# Antibody mutations against a glycoside hydrolase family 5 C-terminal domain-containing protein

The target is a glycoside hydrolase family 5 C-terminal domain-containing protein from the Terrabacteria group.

Target sequence: MDAVLRPYAMRTAGEPLSMEWDYRKKVFKYTFRHDSQVTAPTEIFVPEWHFPGGAYEVEVSDGSYSTDAANQRLIYRHSGERPEHHIIIKAGRCSCS

Starting antibody Fv, numbered sequentially along each chain: VH: QVQLVQSGAEVKKPGSSVKVSCKASGGDIDLSGVSWVRQAPGQGLEWMGWINLNFDLTNYAQKFQGRVIITADESSNTAYMELNSLKSEDTAVYYCAKKVEILTYSSSPVETEFRSIWGQGTMVTVSS VL: DIVLTQTPLSLPVSLGDQASISCRSSQSLVHGDGETNLHWYLQKPGQSPKLLIYKVSNRASGVPDRFSGSGSGTDFTLKISRVEAEDLGVYFCSQLDENRRLTFGAGTKLELK

Predicted starting complex, target first:
């Protein structure tokens, strides 16, 4: 069986509630419940295969994000003031013409 | 290019309401993450609130809490801002705005792109 | 609850002058990831604001290299090395906090003497 790489949450700073991947639109959506006892950030694997040009757009409900390009990860640090946290990752602009 | 096109100017009486529309066009953009900002004549910029339809989430500035309603209709790709109980101090140009940030992670990097896209503004005049 | 204080509020210049505009925040704008979401906009008369500088020091697409931004923590500066007529207008700093609340400085009007 051929494996199809997809984005997924590798580590969650709370309790996972939903994780959705639309392969055709290249849209990943993730929602988790806040857990004040978890201090490590949320880490999402973002495979280069699905995001040509190595580019993607990120929307978050709160907090901040950065990339770990060497490991194909998005690091999400939520703020402490919401019961749920949301991330969307969408295919970005390709560097090819 | 992506554009935000707003509804036309309005003249309103005190105590009434206004609803301004903001339609995204010219690209494959949704209206998640849209802010509303106003500017009274000769004054600075004042953030009113933000909506993200993908999160079913709105956030309002304290000053406007209870008077402003921000909504969006995904099928028409249009965001709306409604301001109730209008006063003369609400005379302003009302803008919608969206941030676009593209990140890169590959060894063949695309330059990171950060854009701020603003509507043309909607003048709302509140007078008796 | 973040307040951005711009100085000066009015900056009269001659064409070709250097110009410097300050933005000071009531608290540090450094987020947990080390990023600082401090941006600069120019608004010309009758137009919407346009992005000049994002995240302290990065020029937006199409912005001439005579514009530069700098600063850290609470103190930020926009500089124009040689003012041209197209640079006249009102400059705003802005910040987006971790709760998605956006605030603006009061603006600095760059105008001819």
């Amino acid at each position: 069986m051929d494996a199809v790489l997809r984005p997924y949450a590798m580590r969650t700073a709370g309790e996972p509630l939903s994780m959705e991947w639309d392969y055709r639109k290249k849209v990943f959506k993730y929602t988790f419940r806040h857990d004040s006892q978890v201090t490590a950030p949320t880490e999402i694997f973002v495979p280069e295969w699905h995001f040509p040009g190595g580019a993607y757009e990120v929307e978050v409900s709160d907090g901040s994000y950065s990339t770990d390009a060497a490991n194909q990860r998005l690091i999400y640090r939520h703020s402490g003031e919401r019961p749920e946290h949301h991330i969307i990752i969408k295919a970005g602009r390709c560097s090819c013409s | 290019q992506v554009q935000l096109v707003q509804s036309g100017a309005e003249v309103k009486k005190p105590g009434s309401s206004v609803k301004v529309s903001c339609k995204a066009s010219g690209g494959d953009i949704d209206l998640s993450g849209v802010s509303w900002v106003r500017q009274a004549p000769g004054q600075g910029l004042e953030w009113m609130g933000w909506i993200n339809l993908n999160f079913d989430l709105t956030n309002y500035a304290q000053k406007f809490q209870g008077r402003v309603i921000i909504t969006a209709d995904e099928s028409s790709n249009t965001a709306y801002m409604e301001l109730n109980s209008l006063k003369s101090e609400d005379t302003a140009v009302y803008y919608c705005a969206k941030k676009v940030e593209i990140l890169t992670y590959s060894s063949s990097p695309v330059e990171t792109e950060f854009r701020s896209i603003w509507g043309q503004g909607t003048m709302v005049t509140v007078s008796s | 609850d973040i307040v951005l204080t711009q100085t000066p509020l009015s900056l009269p210049v001659s064409l070709g002058d250097q110009a410097s505009i300050s933005c000071r925040s009531s608290q540090s704008l450094v987020h947990g990831d080390g990023e600082t979401n401090l941006h600069w906009y120019l608004q010309k008369p009758g137009q919407s604001p346009k992005l000049l500088i994002y995240k302290v020091s990065n020029r937006a697409s199409g912005v001439p290299d005579r514009f530069s931004g700098s600063g850290s923590g609470t103190d930020f500066t926009l500089k124009i090395s040689r003012v041209e007529a197209e640079d006249l207008g009102v400059y705003f700093c802005s910040q987006l906090d971790e709760n998605r609340r956006l605030t603006f400085g009061a603006g600095t009007k760059l105008e001819l003497k």

Nothing here is measured: every structure and outcome is a computed prediction.

## Heavy-chain CDR-H2

Verdict on heavy-chain N54→D?

Prediction: Neutral. Aspartate keeps asparagine's packing against target I88 and adds a salt bridge to target K29. Contacts in CDR-H1 rearrange, with heavy-chain S32 losing its hydrogen bond to target E59, which may offset the new bridge.

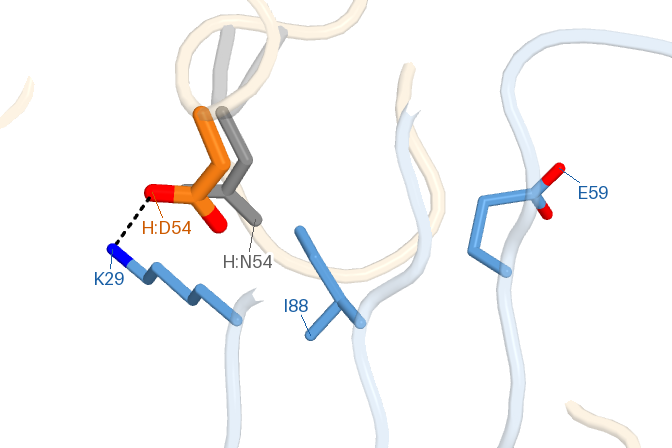
Heavy-chain N54→D near target K29, E59 and I88, with the old side chain gray, the new one orange and target residues blue. Each close-up shows one of several predicted models, with close polar atoms joined by dashes; the description keeps to bonds found in a majority of the models.

If the heavy-chain F55→S variant were made, would it lose grip on the target?

Prediction: Yes, its grip would loosen greatly. Phenylalanine lies across target E59, V60, S61, H86 and I88. With serine, no reliable binding pose emerges, which suggests that a small polar group cannot replace this broad hydrophobic contact.

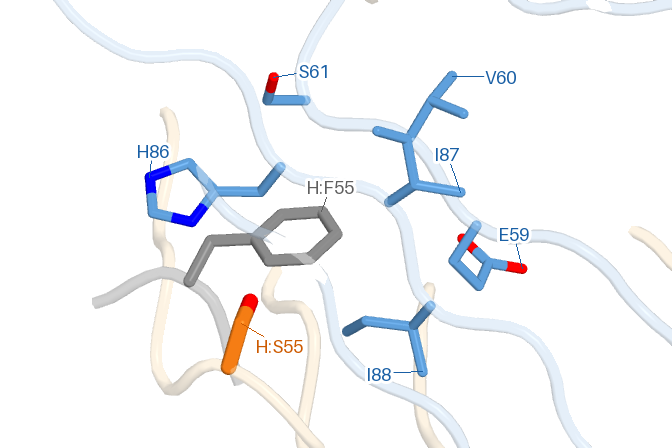
Heavy-chain F55→S with target E59, V60, S61, H86 and I88.

Would the heavy-chain N54→E variant bind better or worse than the working design?

Prediction: Neither; about the same. Glutamate also retains the contact with target I88 and pairs with target K29. Light-chain R100 gains a salt bridge to target E59, while heavy-chain S32 and N52 lose their hydrogen bonds to it.

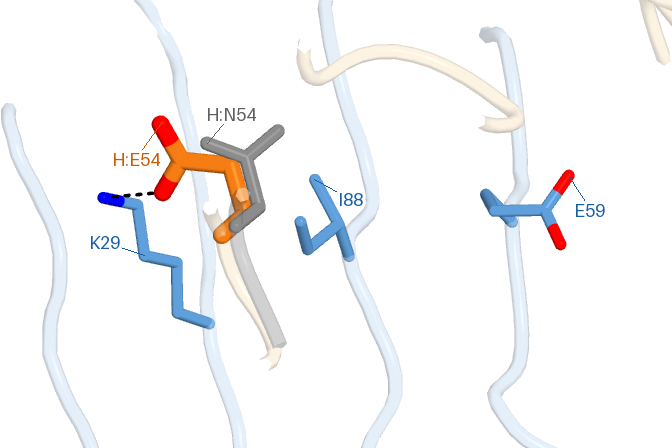
Heavy-chain N54→E beside target K29, E59 and I88.

Say we engineer heavy-chain N54→L. Gain, loss, or no real change in binding?

Prediction: No real change. Leucine rests against target I88 as asparagine does. Amide, acidic and hydrophobic side chains all fare alike, so this position appears tolerant, and N54 stays.

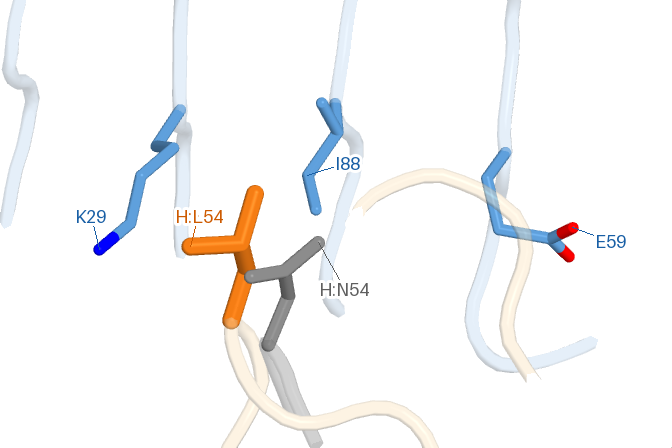
Heavy-chain N54→L with target K29, E59 and I88.

## Heavy-chain CDR-H3

Could you tell me whether heavy-chain Y105→R improves affinity?

Prediction: No, affinity is steady. Tyrosine packs against target E48, G54, Y56, A69 and Q72 and hydrogen-bonds to the target backbone. Arginine only grazes this patch. The lost contacts do not explain the even result, although a positive charge near target E48 might compensate.

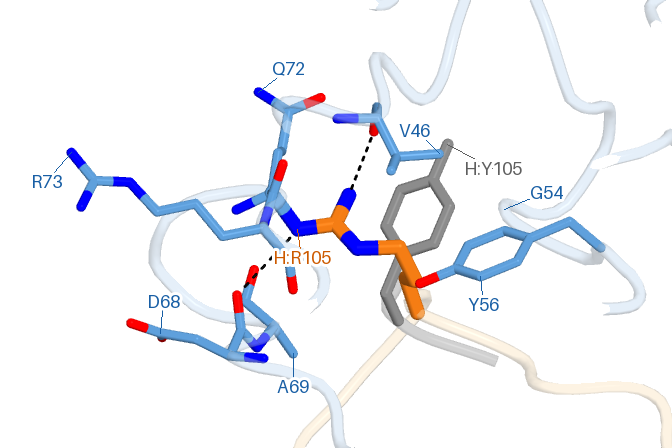
Heavy-chain Y105→R among target V46, G54, Y56, A69 and Q72.

Verdict on heavy-chain S108→L?

Prediction: Neutral. Neither serine nor leucine makes lasting contact with the target, so the added hydrophobic surface seems to have nothing to cover.

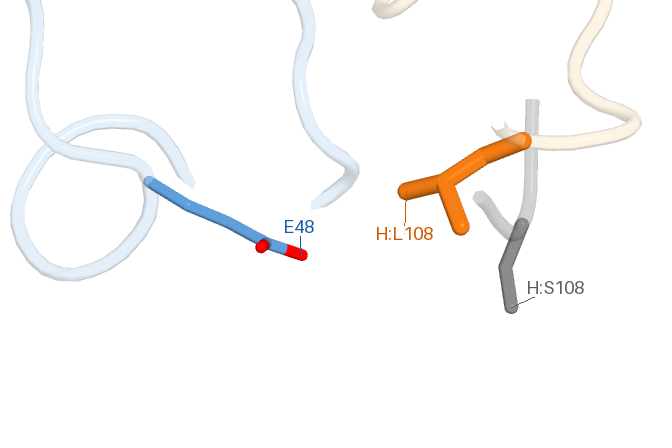
Heavy-chain S108→L with target E48.

## Light-chain CDR-L1 and CDR-L3

If the light-chain E98→R variant were made, would its grip weaken?

Prediction: No, its grip stays about the same. Arginine gives up glutamate's packing on target G63 but keeps the main-chain hydrogen bond to it. That bond needs no particular side chain, which may be why the charge reversal is tolerated.

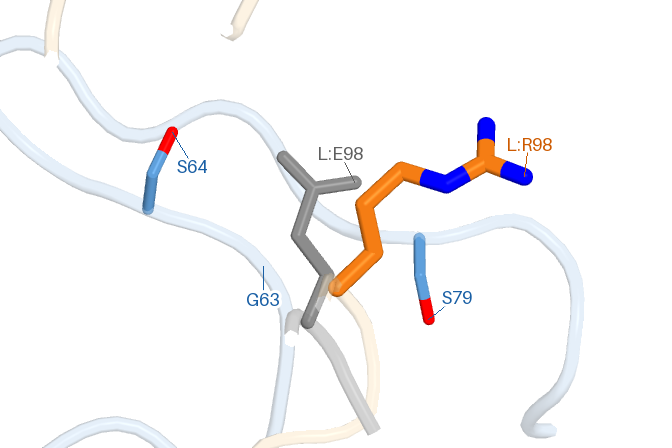
Light-chain E98→R near target G63, S64 and S79.

Would the light-chain D33→N variant bind better or worse than the working design?

Prediction: Better. Aspartate merely rests against target S64. Asparagine packs on target S64 and Y65, and forms hydrogen bonds with S64 and the Y65 backbone. Light-chain G32 and E98 also gain hydrogen bonds to target S64. An amide can donate hydrogen bonds where a carboxylate cannot, which probably suits this strand. The mutation joins the working design.

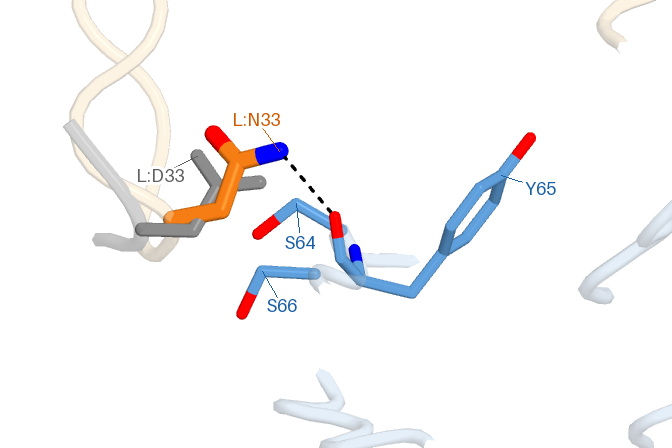
Light-chain D33→N alongside target S64, Y65 and S66.

Say we introduce light-chain E98→D. Gain, loss, or no real change in binding?

Prediction: Loss. Aspartate keeps the contacts with target G63 but lacks glutamate's newly formed hydrogen bond to target S64, and light-chain G32 loses its bond to S64 too. The shorter side chain probably cannot reach.

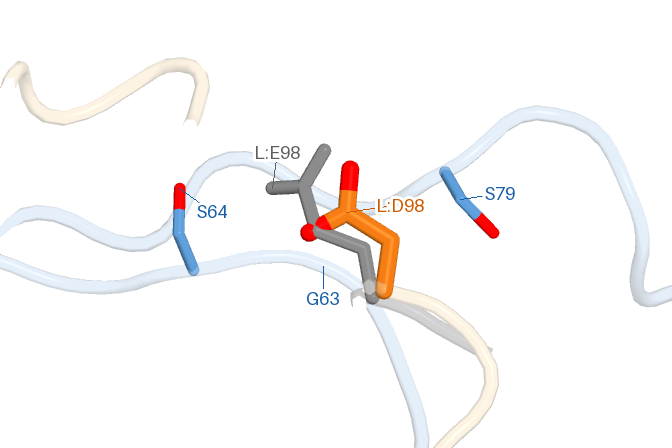
Light-chain E98→D with target G63, S64 and S79.

## Heavy-chain CDR-H3 and CDR-H1

Can you tell me whether heavy-chain T112→E improves affinity?

Prediction: Yes, affinity improves. Neither residue holds a contact with the target, but heavy-chain Y105 shifts its packing away from target A69 and toward V46, P47 and Q72. The benefit may be indirect, through the shape of CDR-H3. The working design now carries this mutation along with light-chain D33→N.

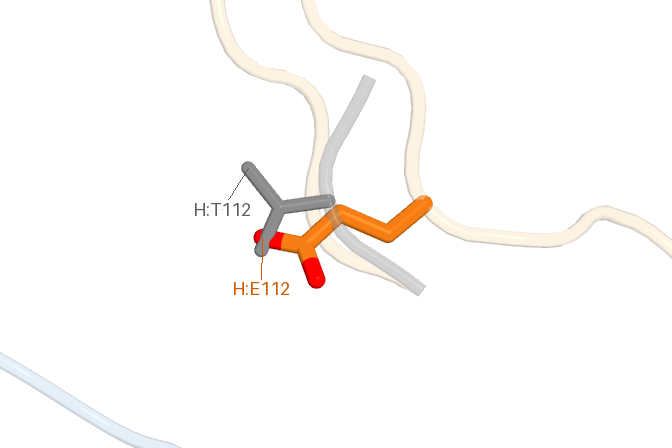
Heavy-chain T112→E, with no target residue close enough to draw.

Verdict on heavy-chain L31→S?

Prediction: Detrimental. Leucine has no consistent target contact, and serine only brushes target E59 and K90. Heavy-chain D30 loses its salt bridge to target K90, and heavy-chain S32 its hydrogen bond to target E59. Those bonds also vanish with heavy-chain N54→D at no net cost, so leucine may matter more broadly as a support for CDR-H1.

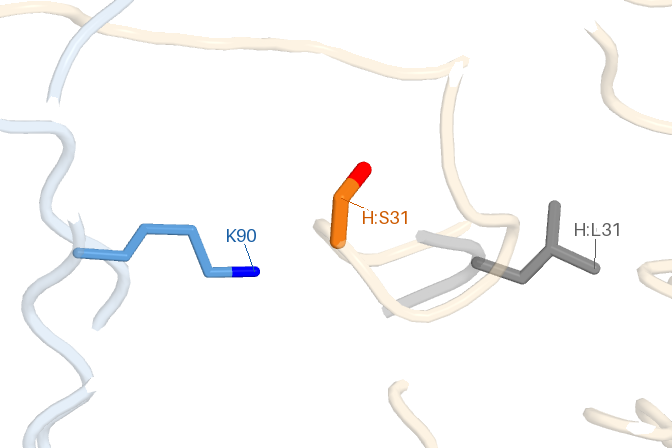
Heavy-chain L31→S near target K90, with the old binder overlaid on the new pose.

If the heavy-chain Y105→E variant were made, would it lose its hold on the target?

Prediction: Yes, its hold would loosen. Tyrosine now bonds to the backbone of target V46, P47 and G54 and packs against target E48, Y56 and Q72. Glutamate just skims target G53, G54 and A55, and the pose shifts. Since arginine is tolerated in the starting design, a negative charge near target E48 may matter as well as the missing ring.

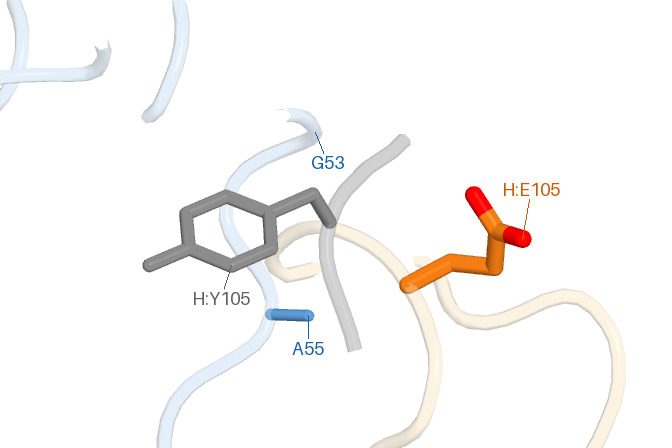
Heavy-chain Y105→E near target G53 and A55, with the old binder overlaid on the new pose.

Would the heavy-chain L103→V variant bind better or worse than the working design?

Prediction: About the same. Valine keeps the main-chain hydrogen bond to target Y56 and the packing on target Y56 and T67, but loses leucine's reach to target V58 and Y65. A new backbone bond from heavy-chain E101 to target V58 may make up the difference.

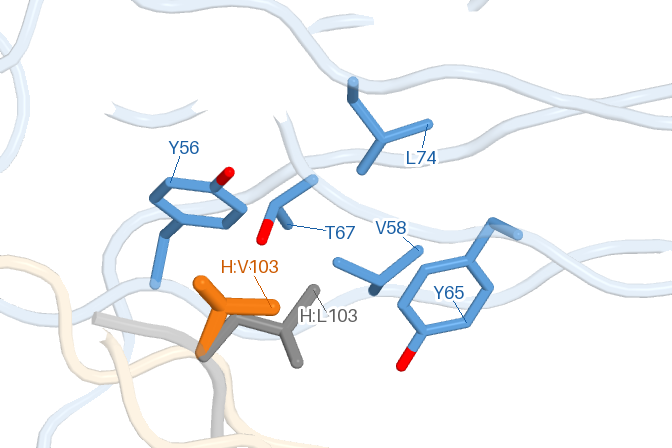
Heavy-chain L103→V among target Y56, V58, Y65 and T67.

Say we put in heavy-chain S108→K. Gain, loss, or no real change in binding?

Prediction: No real change. Lysine, like serine and leucine, finds no stable partner on the target, so its charge apparently adds nothing.

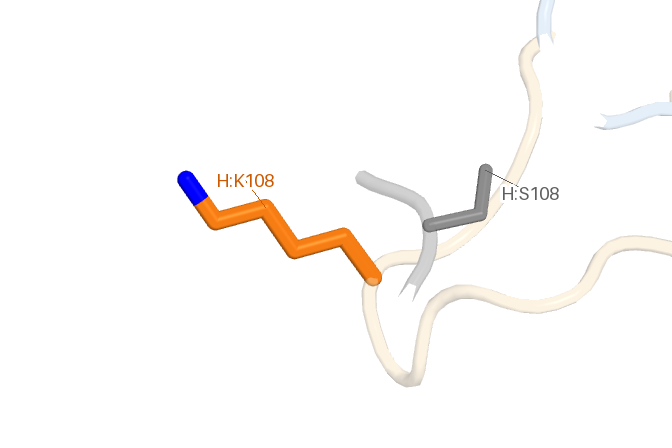
Heavy-chain S108→K, with the old binder overlaid on the new pose and no target residue close enough to draw.

Could you say whether heavy-chain T104→Q improves affinity?

Prediction: No, affinity is steady. Both threonine and glutamine make only glancing contact around target G54 and A55, and the longer polar side chain finds no hydrogen bond to the target.

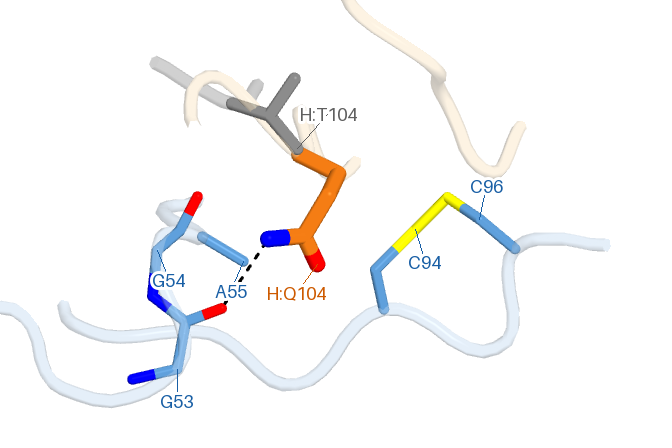
Heavy-chain T104→Q near target G53, G54 and A55.

## Light-chain CDR-L3 and heavy-chain CDR-H1

Verdict on light-chain E98→N?

Prediction: Detrimental. Asparagine holds on to target G63 but loses glutamate's hydrogen bond to target S64 and its packing on target S79. Light-chain G32 again lets go of S64. Both short replacements fare worse, charged or not, which points to length; the long arginine is tolerated, though in a design without the S64 bonds.

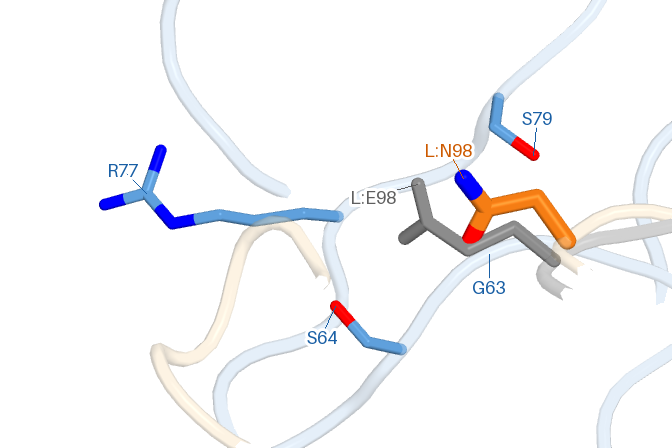
Light-chain E98→N with target G63, S64, R77 and S79.

If the heavy-chain D30→E variant were made, would its grip slacken?

Prediction: No, its grip stays about the same. Glutamate keeps the salt bridge to target K90 and avoids aspartate's close approach to the like-charged target E59. Heavy-chain S32 loses its hydrogen bond to E59, perhaps cancelling that relief.

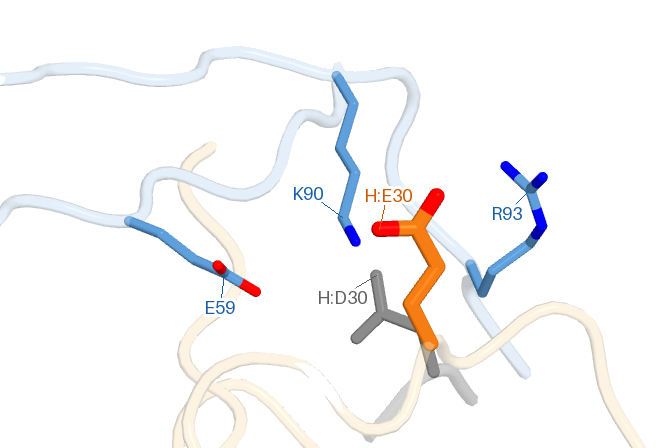
Heavy-chain D30→E near target E59, K90 and R93.

## What the target wants from a binder

The best design carries light-chain D33→N and heavy-chain T112→E. It is predicted to bind far better than the starting antibody, with moderate confidence in the modelled interface.

Final sequence: VH: QVQLVQSGAEVKKPGSSVKVSCKASGGDIDLSGVSWVRQAPGQGLEWMGWINLNFDLTNYAQKFQGRVIITADESSNTAYMELNSLKSEDTAVYYCAKKVEILTYSSSPVEEEFRSIWGQGTMVTVSS VL: DIVLTQTPLSLPVSLGDQASISCRSSQSLVHGNGETNLHWYLQKPGQSPKLLIYKVSNRASGVPDRFSGSGSGTDFTLKISRVEAEDLGVYFCSQLDENRRLTFGAGTKLELK

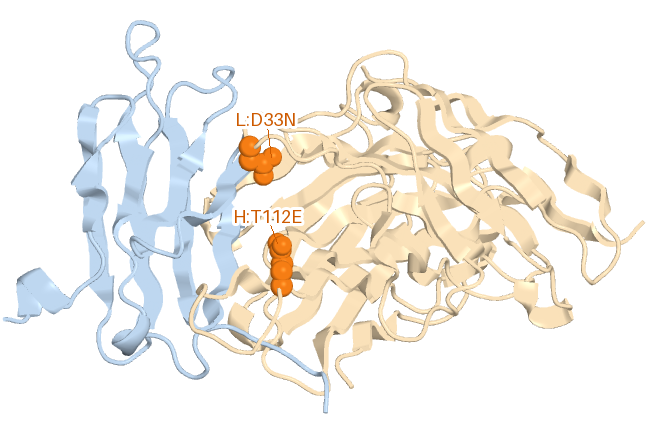
The final complex, with the target pale blue, the binder pale orange and the side chains that differ from the start as orange spheres.

The predictions favor a large hydrophobic side chain at heavy-chain 55, where phenylalanine covers target E59 to S61, H86 and I88. Around target G63 to Y65, they favor a hydrogen-bond network built on an amide at light-chain 33 and the reach of glutamate at light-chain 98.

In CDR-H3, heavy-chain 103 pairs with the backbone of target Y56 and accepts leucine or valine. Tyrosine at heavy-chain 105 fits the patch around target V46 to E48, and glutamate is favored at heavy-chain 112 despite making no steady contact. In CDR-H1, the predictions favor keeping leucine at heavy-chain 31, while either acid at heavy-chain 30 pairs with target K90. Heavy-chain 54, 104 and 108 are indifferent to the substitutions tried.

The predictions argue against serine at heavy-chain 55 above all, and also against serine at heavy-chain 31, glutamate at heavy-chain 105, and aspartate or asparagine at light-chain 98.